# Shaping a nanobody against a Dabb family protein

The starting design is a 122-residue nanobody with no reliably predicted way of sitting on its target, a Dabb family protein from Alphaproteobacteria. Every structure and every effect on binding described here is computed, not measured.

Target: MIRHCVFVKFRADVTAAQKQAVYDSLNGLRDTIPGMVDAAFGPNISPEGKSKGYDDGFTMDFENAVARDVYLEDPGHKKAAGEMVSLLQDGGESVLVFDLEI

Starting nanobody: QVQLQESGGGLVQAGGSLRLSCAASGRIFDYTVMGWFRQAPGKEREFVAAVIWGSGKTYNADSVKGRFTISRDNAKNTVSLQMNSLKPEDTAVYYCAAYVVDRSRGKSELYWGQGTQVTVSS

The two are predicted to dock like this:
Amino acid sequence: MIRHCVFVKFRADVTAAQKQAVYDSLNGLRDTIPGMVDAAFGPNISPEGKSKGYDDGFTMDFENAVARDVYLEDPGHKKAAGEMVSLLQDGGESVLVFDLEI
Amino acid sequence: QVQLQESGGGLVQAGGSLRLSCAASGRIFDYTVMGWFRQAPGKEREFVAAVIWGSGKTYNADSVKGRFTISRDNAKNTVSLQMNSLKPEDTAVYYCAAYVVDRSRGKSELYWGQGTQVTVSS
């Protein structure tokens, strides 16, 4: 199983509603992508002061690399990801991606 | 269990075409993903194309869009990859994959074929 972790730096003017709209679009893909088995979205709640500006993000669990790669190429994912990137401080440079085996 | 058999690889000149085929033995369900990955020497295996069995929805990596077309034949449990406008960069071993999802039993399994060599000469 693969845990796909995505952490981002939203601009200060981005509202909670704008964040939620992007998250809802991404979460809706669970209905169409085989092997997308879990997702969680929200703010970084770590108290350690080590977020490095990555104060929001999400995780998605995929059964395997085939499921993860189909998701990455999905037009719905690409649209939602583009919308998210438009809300970030420095576009794609404000995205950190970390995939791990679980 | 599912077994996958690839065919259709070979040597072709740049600009040419090949058609790969992958036949699945065993039970295939609507939520199954079948597709193709490739691995060039010294590189990691990369996604090429896939189809969701029940819906017929297809996916292609950006590097092959407009050149490669994946299709399925439900009666023969077969997926095919039509590869047009081939480039030397497409040279790789192409692997068929099937992510078989039995939602009624809550079971899933990933199967790989043995691979077929595609060589594109300049």

Residues are numbered sequentially along each chain, not by an antibody scheme, and CDR1, CDR2 and CDR3 are the nanobody's variable loops. All changes are in the nanobody. Each variant is built from and compared with the parent sequence, meaning the best design so far.

## 1. V33I + I52R + Y99F

Together, V33I + I52R + Y99F is computed to be favorable, and it becomes the parent sequence. The nanobody now settles into a defined position. Its I33, in CDR1, rests against target P34, V66 and V70. Its R52, in CDR2, also meets P34 and hydrogen-bonds to the backbone of target T32. In CDR3, F99 lies across target G35, E63, N64, V66 and A67.

Isoleucine adds a carbon and phenylalanine sheds a hydroxyl, both plausibly suiting a patch rich in nonpolar side chains, though no change can take the credit alone.

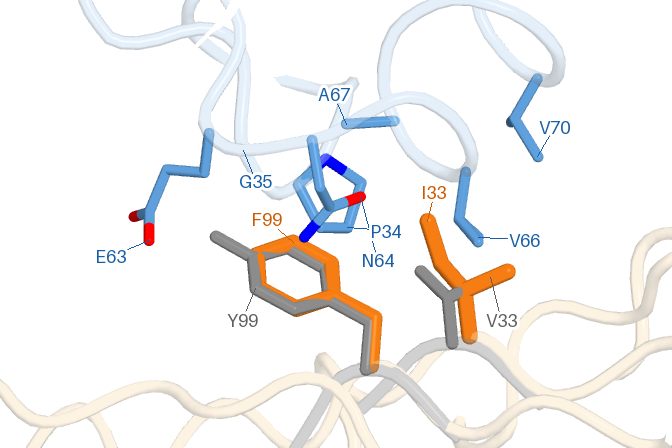
Y99F and V33I beside target P34, G35, E63, N64, V66, A67 and V70, with old side chains gray, new ones orange and target residues blue. Only one of the repeated predictions is pictured each time, with dashes for its possible hydrogen bonds; the text follows the consensus of the predictions, so the two can differ.

## 2. Y59H + F99V + S108N

Y59H + F99V + S108N is expected to reduce affinity sharply. In the parent sequence, Y59 in CDR2 lies against target V70, E73 and D74, while S108 in CDR3 hydrogen-bonds to target E63. The variant has no dependable placement. Valine probably cannot cover the surface that the F99 ring does, but the other changes may also cost something.

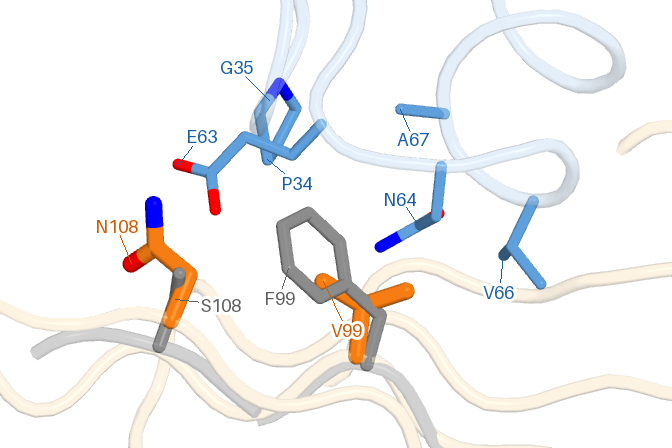
F99V and S108N overlaid on the parent sequence's pose, near target G35, E63 and N64.

## 3. Y31F + F99L

The pair Y31F + F99L is computed to be unfavorable. Beforehand, nanobody Y31 in CDR1 leans on target P34, and F99 spans the patch around target G35 and N64. Afterward, the arrangement is uncertain. Both replacements are hydrophobic, so hydrophobicity alone seems insufficient, and a flat ring at 99 may matter.

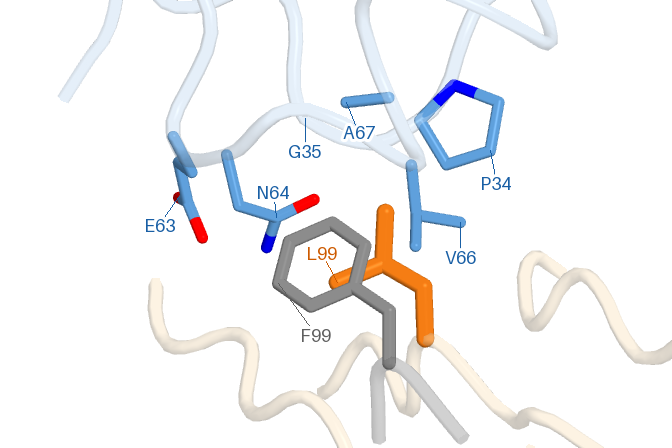
F99L with target P34, G35, E63, N64, V66 and A67.

## 4. Y59F + F99H

A large reduction in affinity is expected from Y59F + F99H. The complex is no longer well defined. Nanobody position 59 loses its hydroxyl near the target's acidic E73 and D74, while 99 gets a smaller, more polar ring where it had met target V66 and A67. Keeping both positions aromatic is apparently not enough.

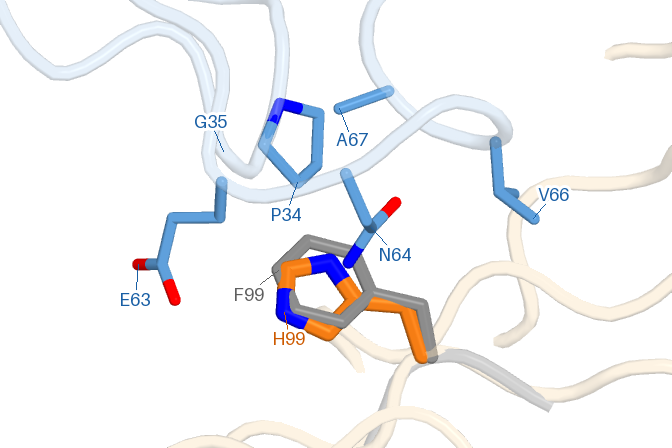
F99H superimposed on the parent sequence's pose, among target G35, N64, V66 and A67.

## 5. K57Y + S108R

With K57Y + S108R, the computed effect is unfavorable. K57 in CDR2 had formed a salt bridge with target D74 and touched P75, and neutral tyrosine cannot keep that charge pairing. Arginine at 108 could in principle pair with target E63, but it may be too long for the space serine occupies. No trustworthy placement emerges to show either new side chain's contacts.

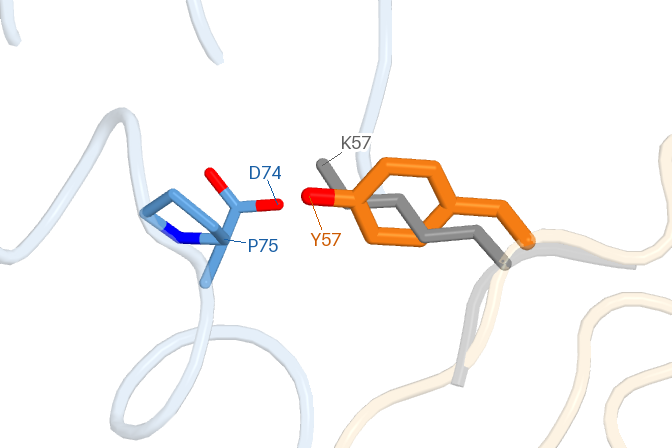
K57Y next to target D74 and P75.

## 6. Y31T + I33V

Y31T + I33V is computed to be strongly unfavorable. Both changes shrink CDR1 side chains that rest on target P34, and nanobody I33 also reaches target V66 and V70. The variant loses its defined position, perhaps because too little nonpolar surface remains to cover the proline and the nearby helix.

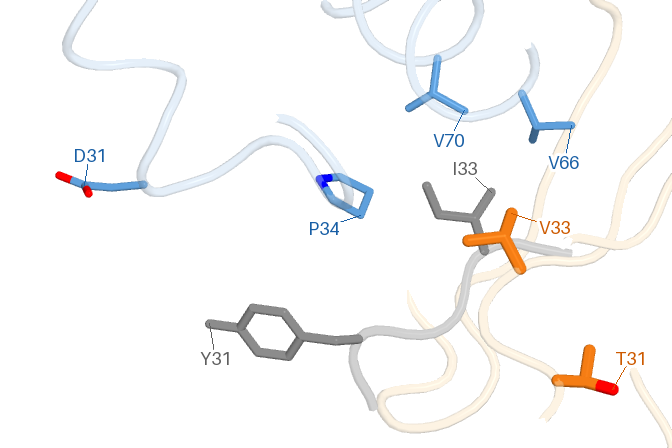
I33V and Y31T with target D31, P34, V66 and V70.

## 7. A50S + Y59R

Combining A50S + Y59R is expected to reduce affinity greatly. A50 in CDR2 only grazes target V70, whereas Y59 lies against V70, E73 and D74. Arginine might seem a natural partner for those acidic residues, yet no clear binding mode results. One possible reason is that both changes bring more polarity close to the target's hydrophobic V70.

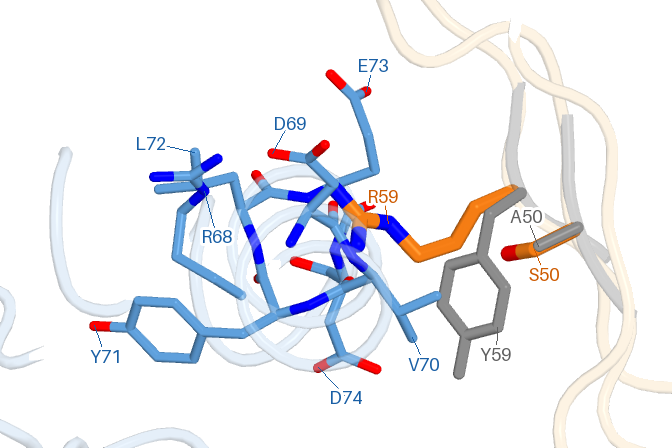
Y59R and A50S placed on the parent sequence's pose, alongside target R68 through D74.

## 8. K57N + Y59K

The computed effect of K57N + Y59K is heavily unfavorable. The pair effectively moves a positive charge along CDR2, giving up the K57 salt bridge to target D74 and the Y59 ring against target V70. The nanobody cannot be placed reliably, which suggests that a charge somewhere near the acidic patch is no substitute for those particular contacts.

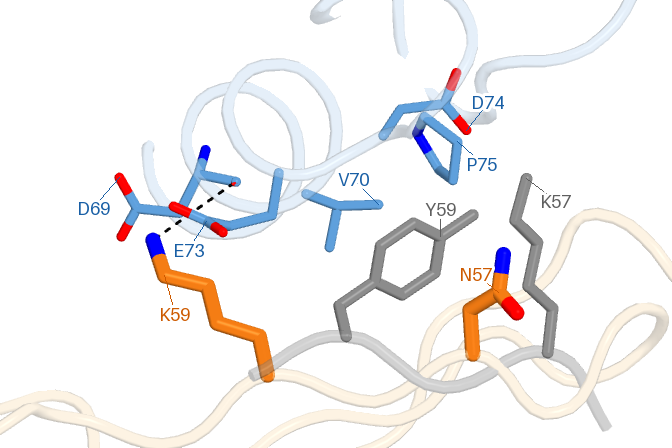
Y59K and K57N near target V70, E73, D74 and P75.

## 9. Y31Q + R52I

Y31Q + R52I is expected to enhance affinity, and both changes are carried forward. Nanobody Q31 only brushes target P34, where tyrosine had rested against it. Position 52 returns to its original isoleucine, which keeps contact with P34 but gives up the hydrogen bond to target T32. Nanobody K57 also loses touch with target P75.

These losses do not explain the gain. They do show that the arginine introduced in variant 1 is dispensable here.

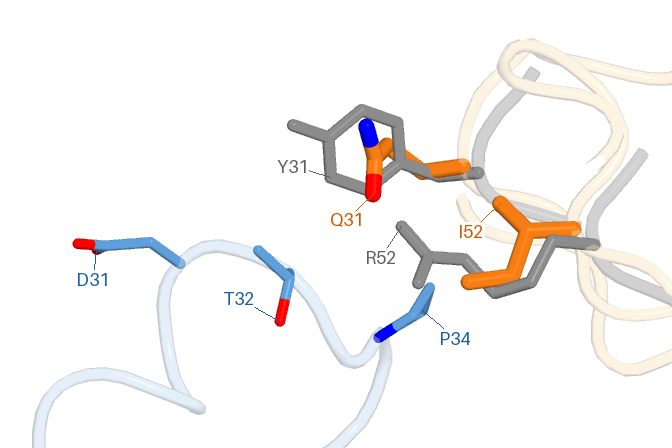
R52I and Y31Q beside target D31, T32 and P34.

## 10. K57N + S108K + L110Y

Against the new parent sequence, K57N + S108K + L110Y is computed to be very unfavorable. It replaces the lysine paired with target D74, the serine bonded to target E63, and a CDR3 leucine nestled against target N64 and V66. With so much disturbed and no settled structure for the complex, the cost cannot be traced to one change.

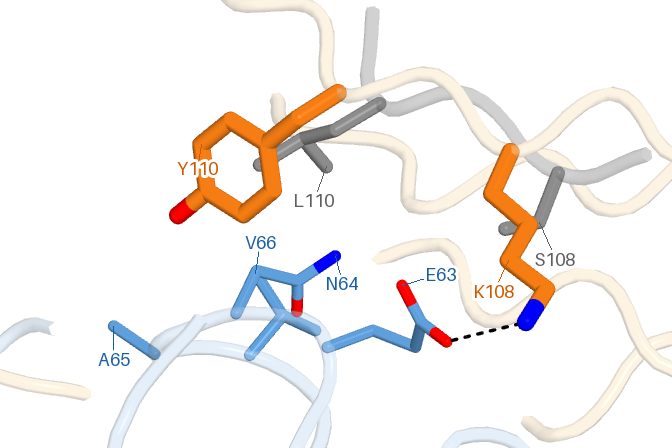
L110Y and S108K with target E63, N64, A65 and V66.

## 11. Q31S + I33V + F99Y

Affinity is expected to be much reduced by Q31S + I33V + F99Y. Nanobody Q31 has little contact to lose, but its I33 covers target P34, V66 and V70, and its F99 meets P34, G35, E63 and N64. Positions 33 and 99 revert to their starting residues, and the placement becomes uncertain again. That hints that one or both drove the gain in variant 1.

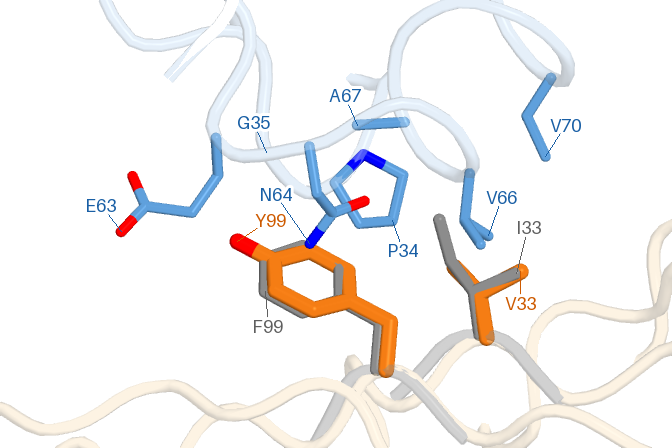
F99Y and I33V among target P34, G35, N64, V66 and V70.

## 12. I52A + Y59Q + A97M

I52A + Y59Q + A97M is computed to be unfavorable by a wide margin. In the parent sequence, I52 sits on target P34, Y59 lies along target V70 and E73 while hydrogen-bonding to D74, and A97 in CDR3 just reaches target V66. The variant finds no convincing fit. Alanine could leave a gap, glutamine could alter the packing, or methionine could crowd the interface, and this result cannot separate them.

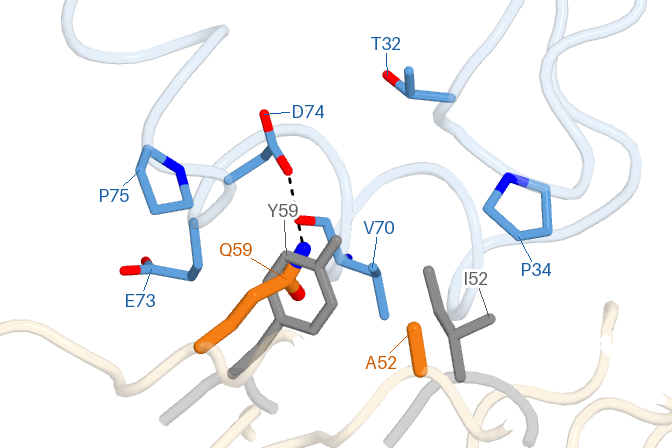
Y59Q and I52A near target T32, P34, V70, E73 and D74.

## 13. I33L + Y59Q

The pair I33L + Y59Q is computed to be favorable and joins the parent sequence. Leucine keeps the contacts with target P34 and V70 but meets A67 in place of V66. Glutamine preserves tyrosine's contacts, including the hydrogen bond to target D74. Elsewhere, nanobody F47 gains contact with target V70 and nanobody I52 with the target's own I33, while the K57 salt bridge disappears.

Leucine's different branching may let the surfaces settle together better. Since Y59Q is accepted here, I52A or A97M is the likelier problem in variant 12.

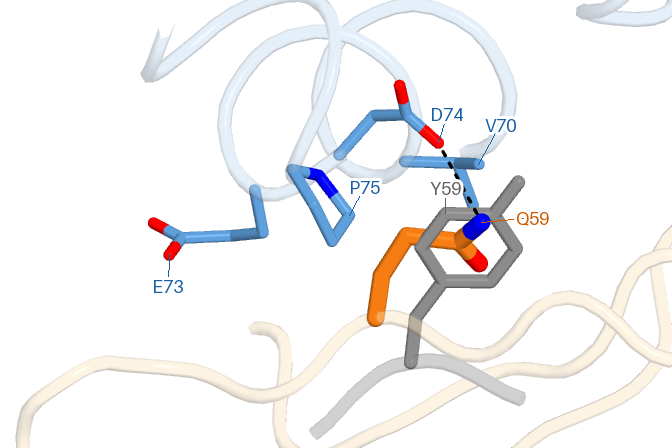
Y59Q against target V70, E73, D74 and P75.

## 14. L33G + F99S

L33G + F99S is expected to reduce affinity severely. Glycine removes the side chain that covered target P34, A67 and V70, and serine replaces the ring over target G35, E63 and N64. Hollowing out these neighboring contacts probably explains why the nanobody no longer has a defined seat.

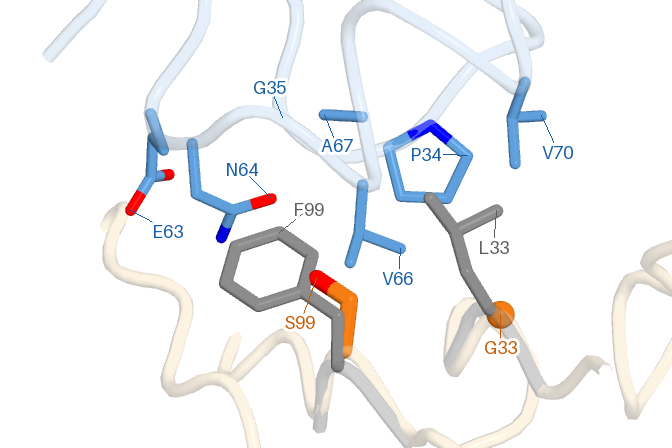
F99S and L33G mapped onto the parent sequence's pose, with target P34, G35, N64, A67 and V70.

## 15. L33V + F99Y

For L33V + F99Y, the computed result is strongly unfavorable. As in variant 11, restoring both starting residues leaves the binding mode unresolved. Valine may fall short of leucine's reach toward target A67 and V70, and tyrosine's hydroxyl may lack room or a partner near target G35 and E63.

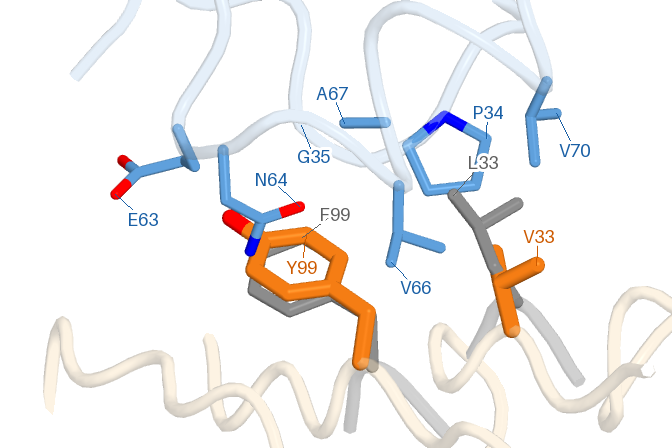
F99Y and L33V beside target P34, G35, E63, A67 and V70.

## 16. L33P + S108G

Introducing L33P + S108G is expected to reduce affinity substantially. Proline constrains the CDR1 backbone and lacks leucine's reach across target P34, A67 and V70. Glycine removes the hydroxyl that serine offers target E63. Either could account for the lack of a reliable placement.

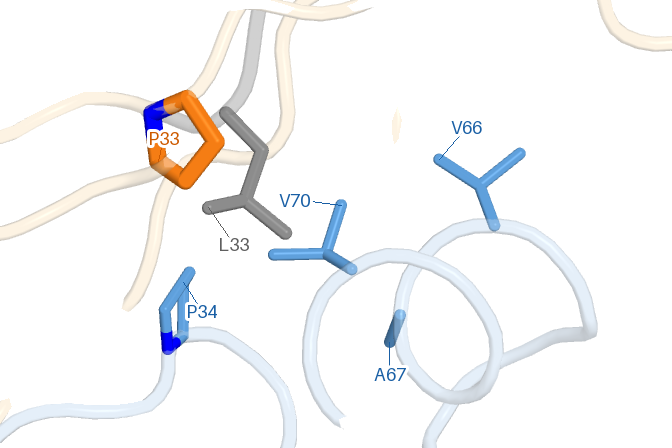
L33P with target P34, V66, A67 and V70.

## 17. Q31S + K57R

Q31S + K57R is expected to enhance affinity, making this the parent sequence. Nanobody K57 had only skimmed target T32, whereas R57 lies against both T32 and D74 and restores the salt bridge to D74. Serine at 31 makes lighter contact with target P34 than glutamine did, and nanobody I52 shifts from target I33 to T32.

Arginine's longer reach and broad charged group offer the most plausible explanation, although the change is not tested alone.

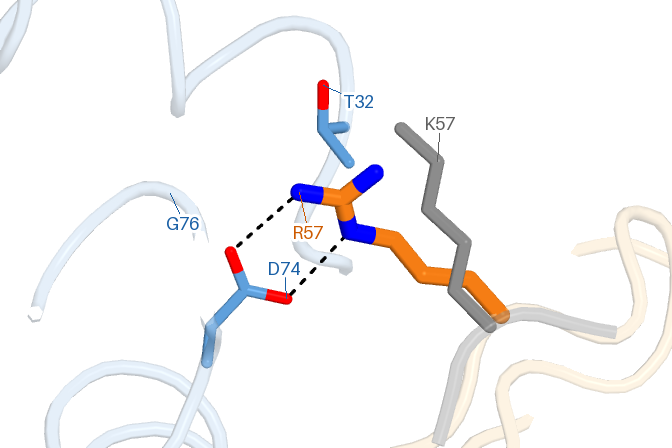
K57R near target T32, D74 and G76.

## 18. S31T + S108E

S31T + S108E is computed to be highly unfavorable. Nanobody S31 hardly meets target P34, but S108 hydrogen-bonds to target E63, and glutamate would set one negative charge beside another there. Repulsion is a reasonable guess, though the variant's position is too uncertain to show it and threonine may contribute.

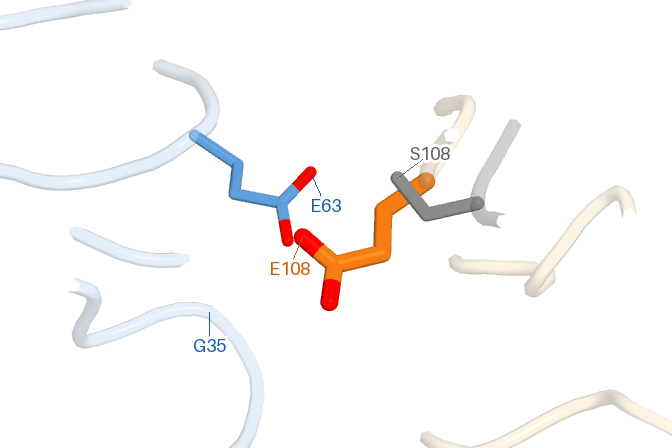
S108E overlaid on the parent sequence's pose, next to target G35 and E63.

## 19. L33F + T58A

A steep reduction in affinity is expected for L33F + T58A. Here the nanobody stays in a defined position. Its F33 retains target P34, A67 and V70 and adds V66, while its F99 gains P34. Position 58 in CDR2 only grazes target P75 before and after. However, nanobody I52 and R57 both lose their packing against target T32.

The bulkier ring may nudge CDR2 away, or threonine may help hold that loop's shape. Either way, new contacts at one position need not improve the whole interface.

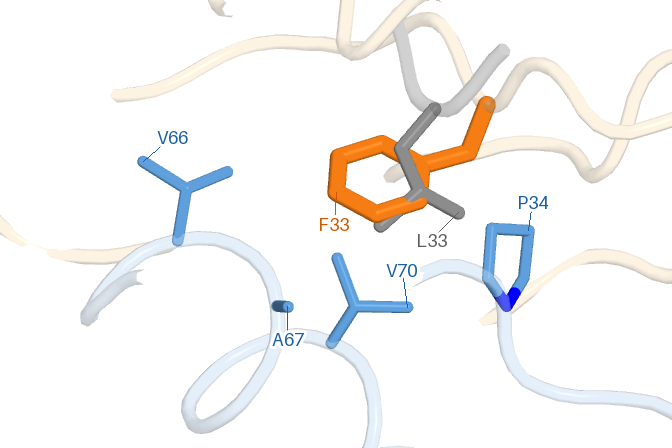
L33F among target P34, V66, A67 and V70.

## The final design

Variant 17 is the best overall and is computed to be far more favorable than the start. It carries Y31S + V33L + K57R + Y59Q + Y99F, and its interface is predicted with confidence.

Final nanobody: QVQLQESGGGLVQAGGSLRLSCAASGRIFDSTLMGWFRQAPGKEREFVAAVIWGSGRTQNADSVKGRFTISRDNAKNTVSLQMNSLKPEDTAVYYCAAFVVDRSRGKSELYWGQGTQVTVSS

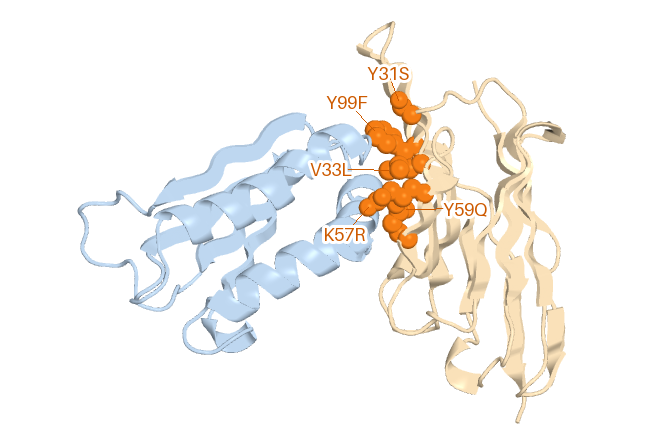
The whole final complex, with the target pale blue, the nanobody pale orange and side chains that differ from the start as orange spheres.

## What this target wants from a binder

The predictions favor nonpolar cover over target P34 and the helical face formed by V66, A67 and V70, with polar contacts around it. Because every variant combines changes, preferences at single positions are inferences.

At the center, they favor a medium-sized aliphatic side chain at nanobody position 33, leucine or isoleucine, and phenylalanine at 99 against target G35, E63 and N64. Isoleucine at 52 covers target T32 and P34, and leucine at 110 meets target N64 and V66. The nanobody's framework aromatics F37, F47 and W112 extend the packing along the helix, though they are never varied.

Around the edge, the favored designs have a positive side chain at 57, preferably arginine, facing target D74. Position 59 suits a neutral residue that can both pack and hydrogen-bond to D74, such as glutamine or tyrosine, and 108 suits a small serine bonded to target E63. Nanobody N60 and D62, also unvaried, engage target K78 through a backbone hydrogen bond and a salt bridge, although D62 sits near the like charge of target E73. Nanobody position 31 appears to need little contact, and serine serves there.

The predictions argue against combinations that shrink 33 or enlarge it to phenylalanine, replace F99 or S108, remove the positive side chain at 57, or put one at 59. On this surface, matching charge or hydrophobicity seems to help only when the side chain also has the shape and reach to fit.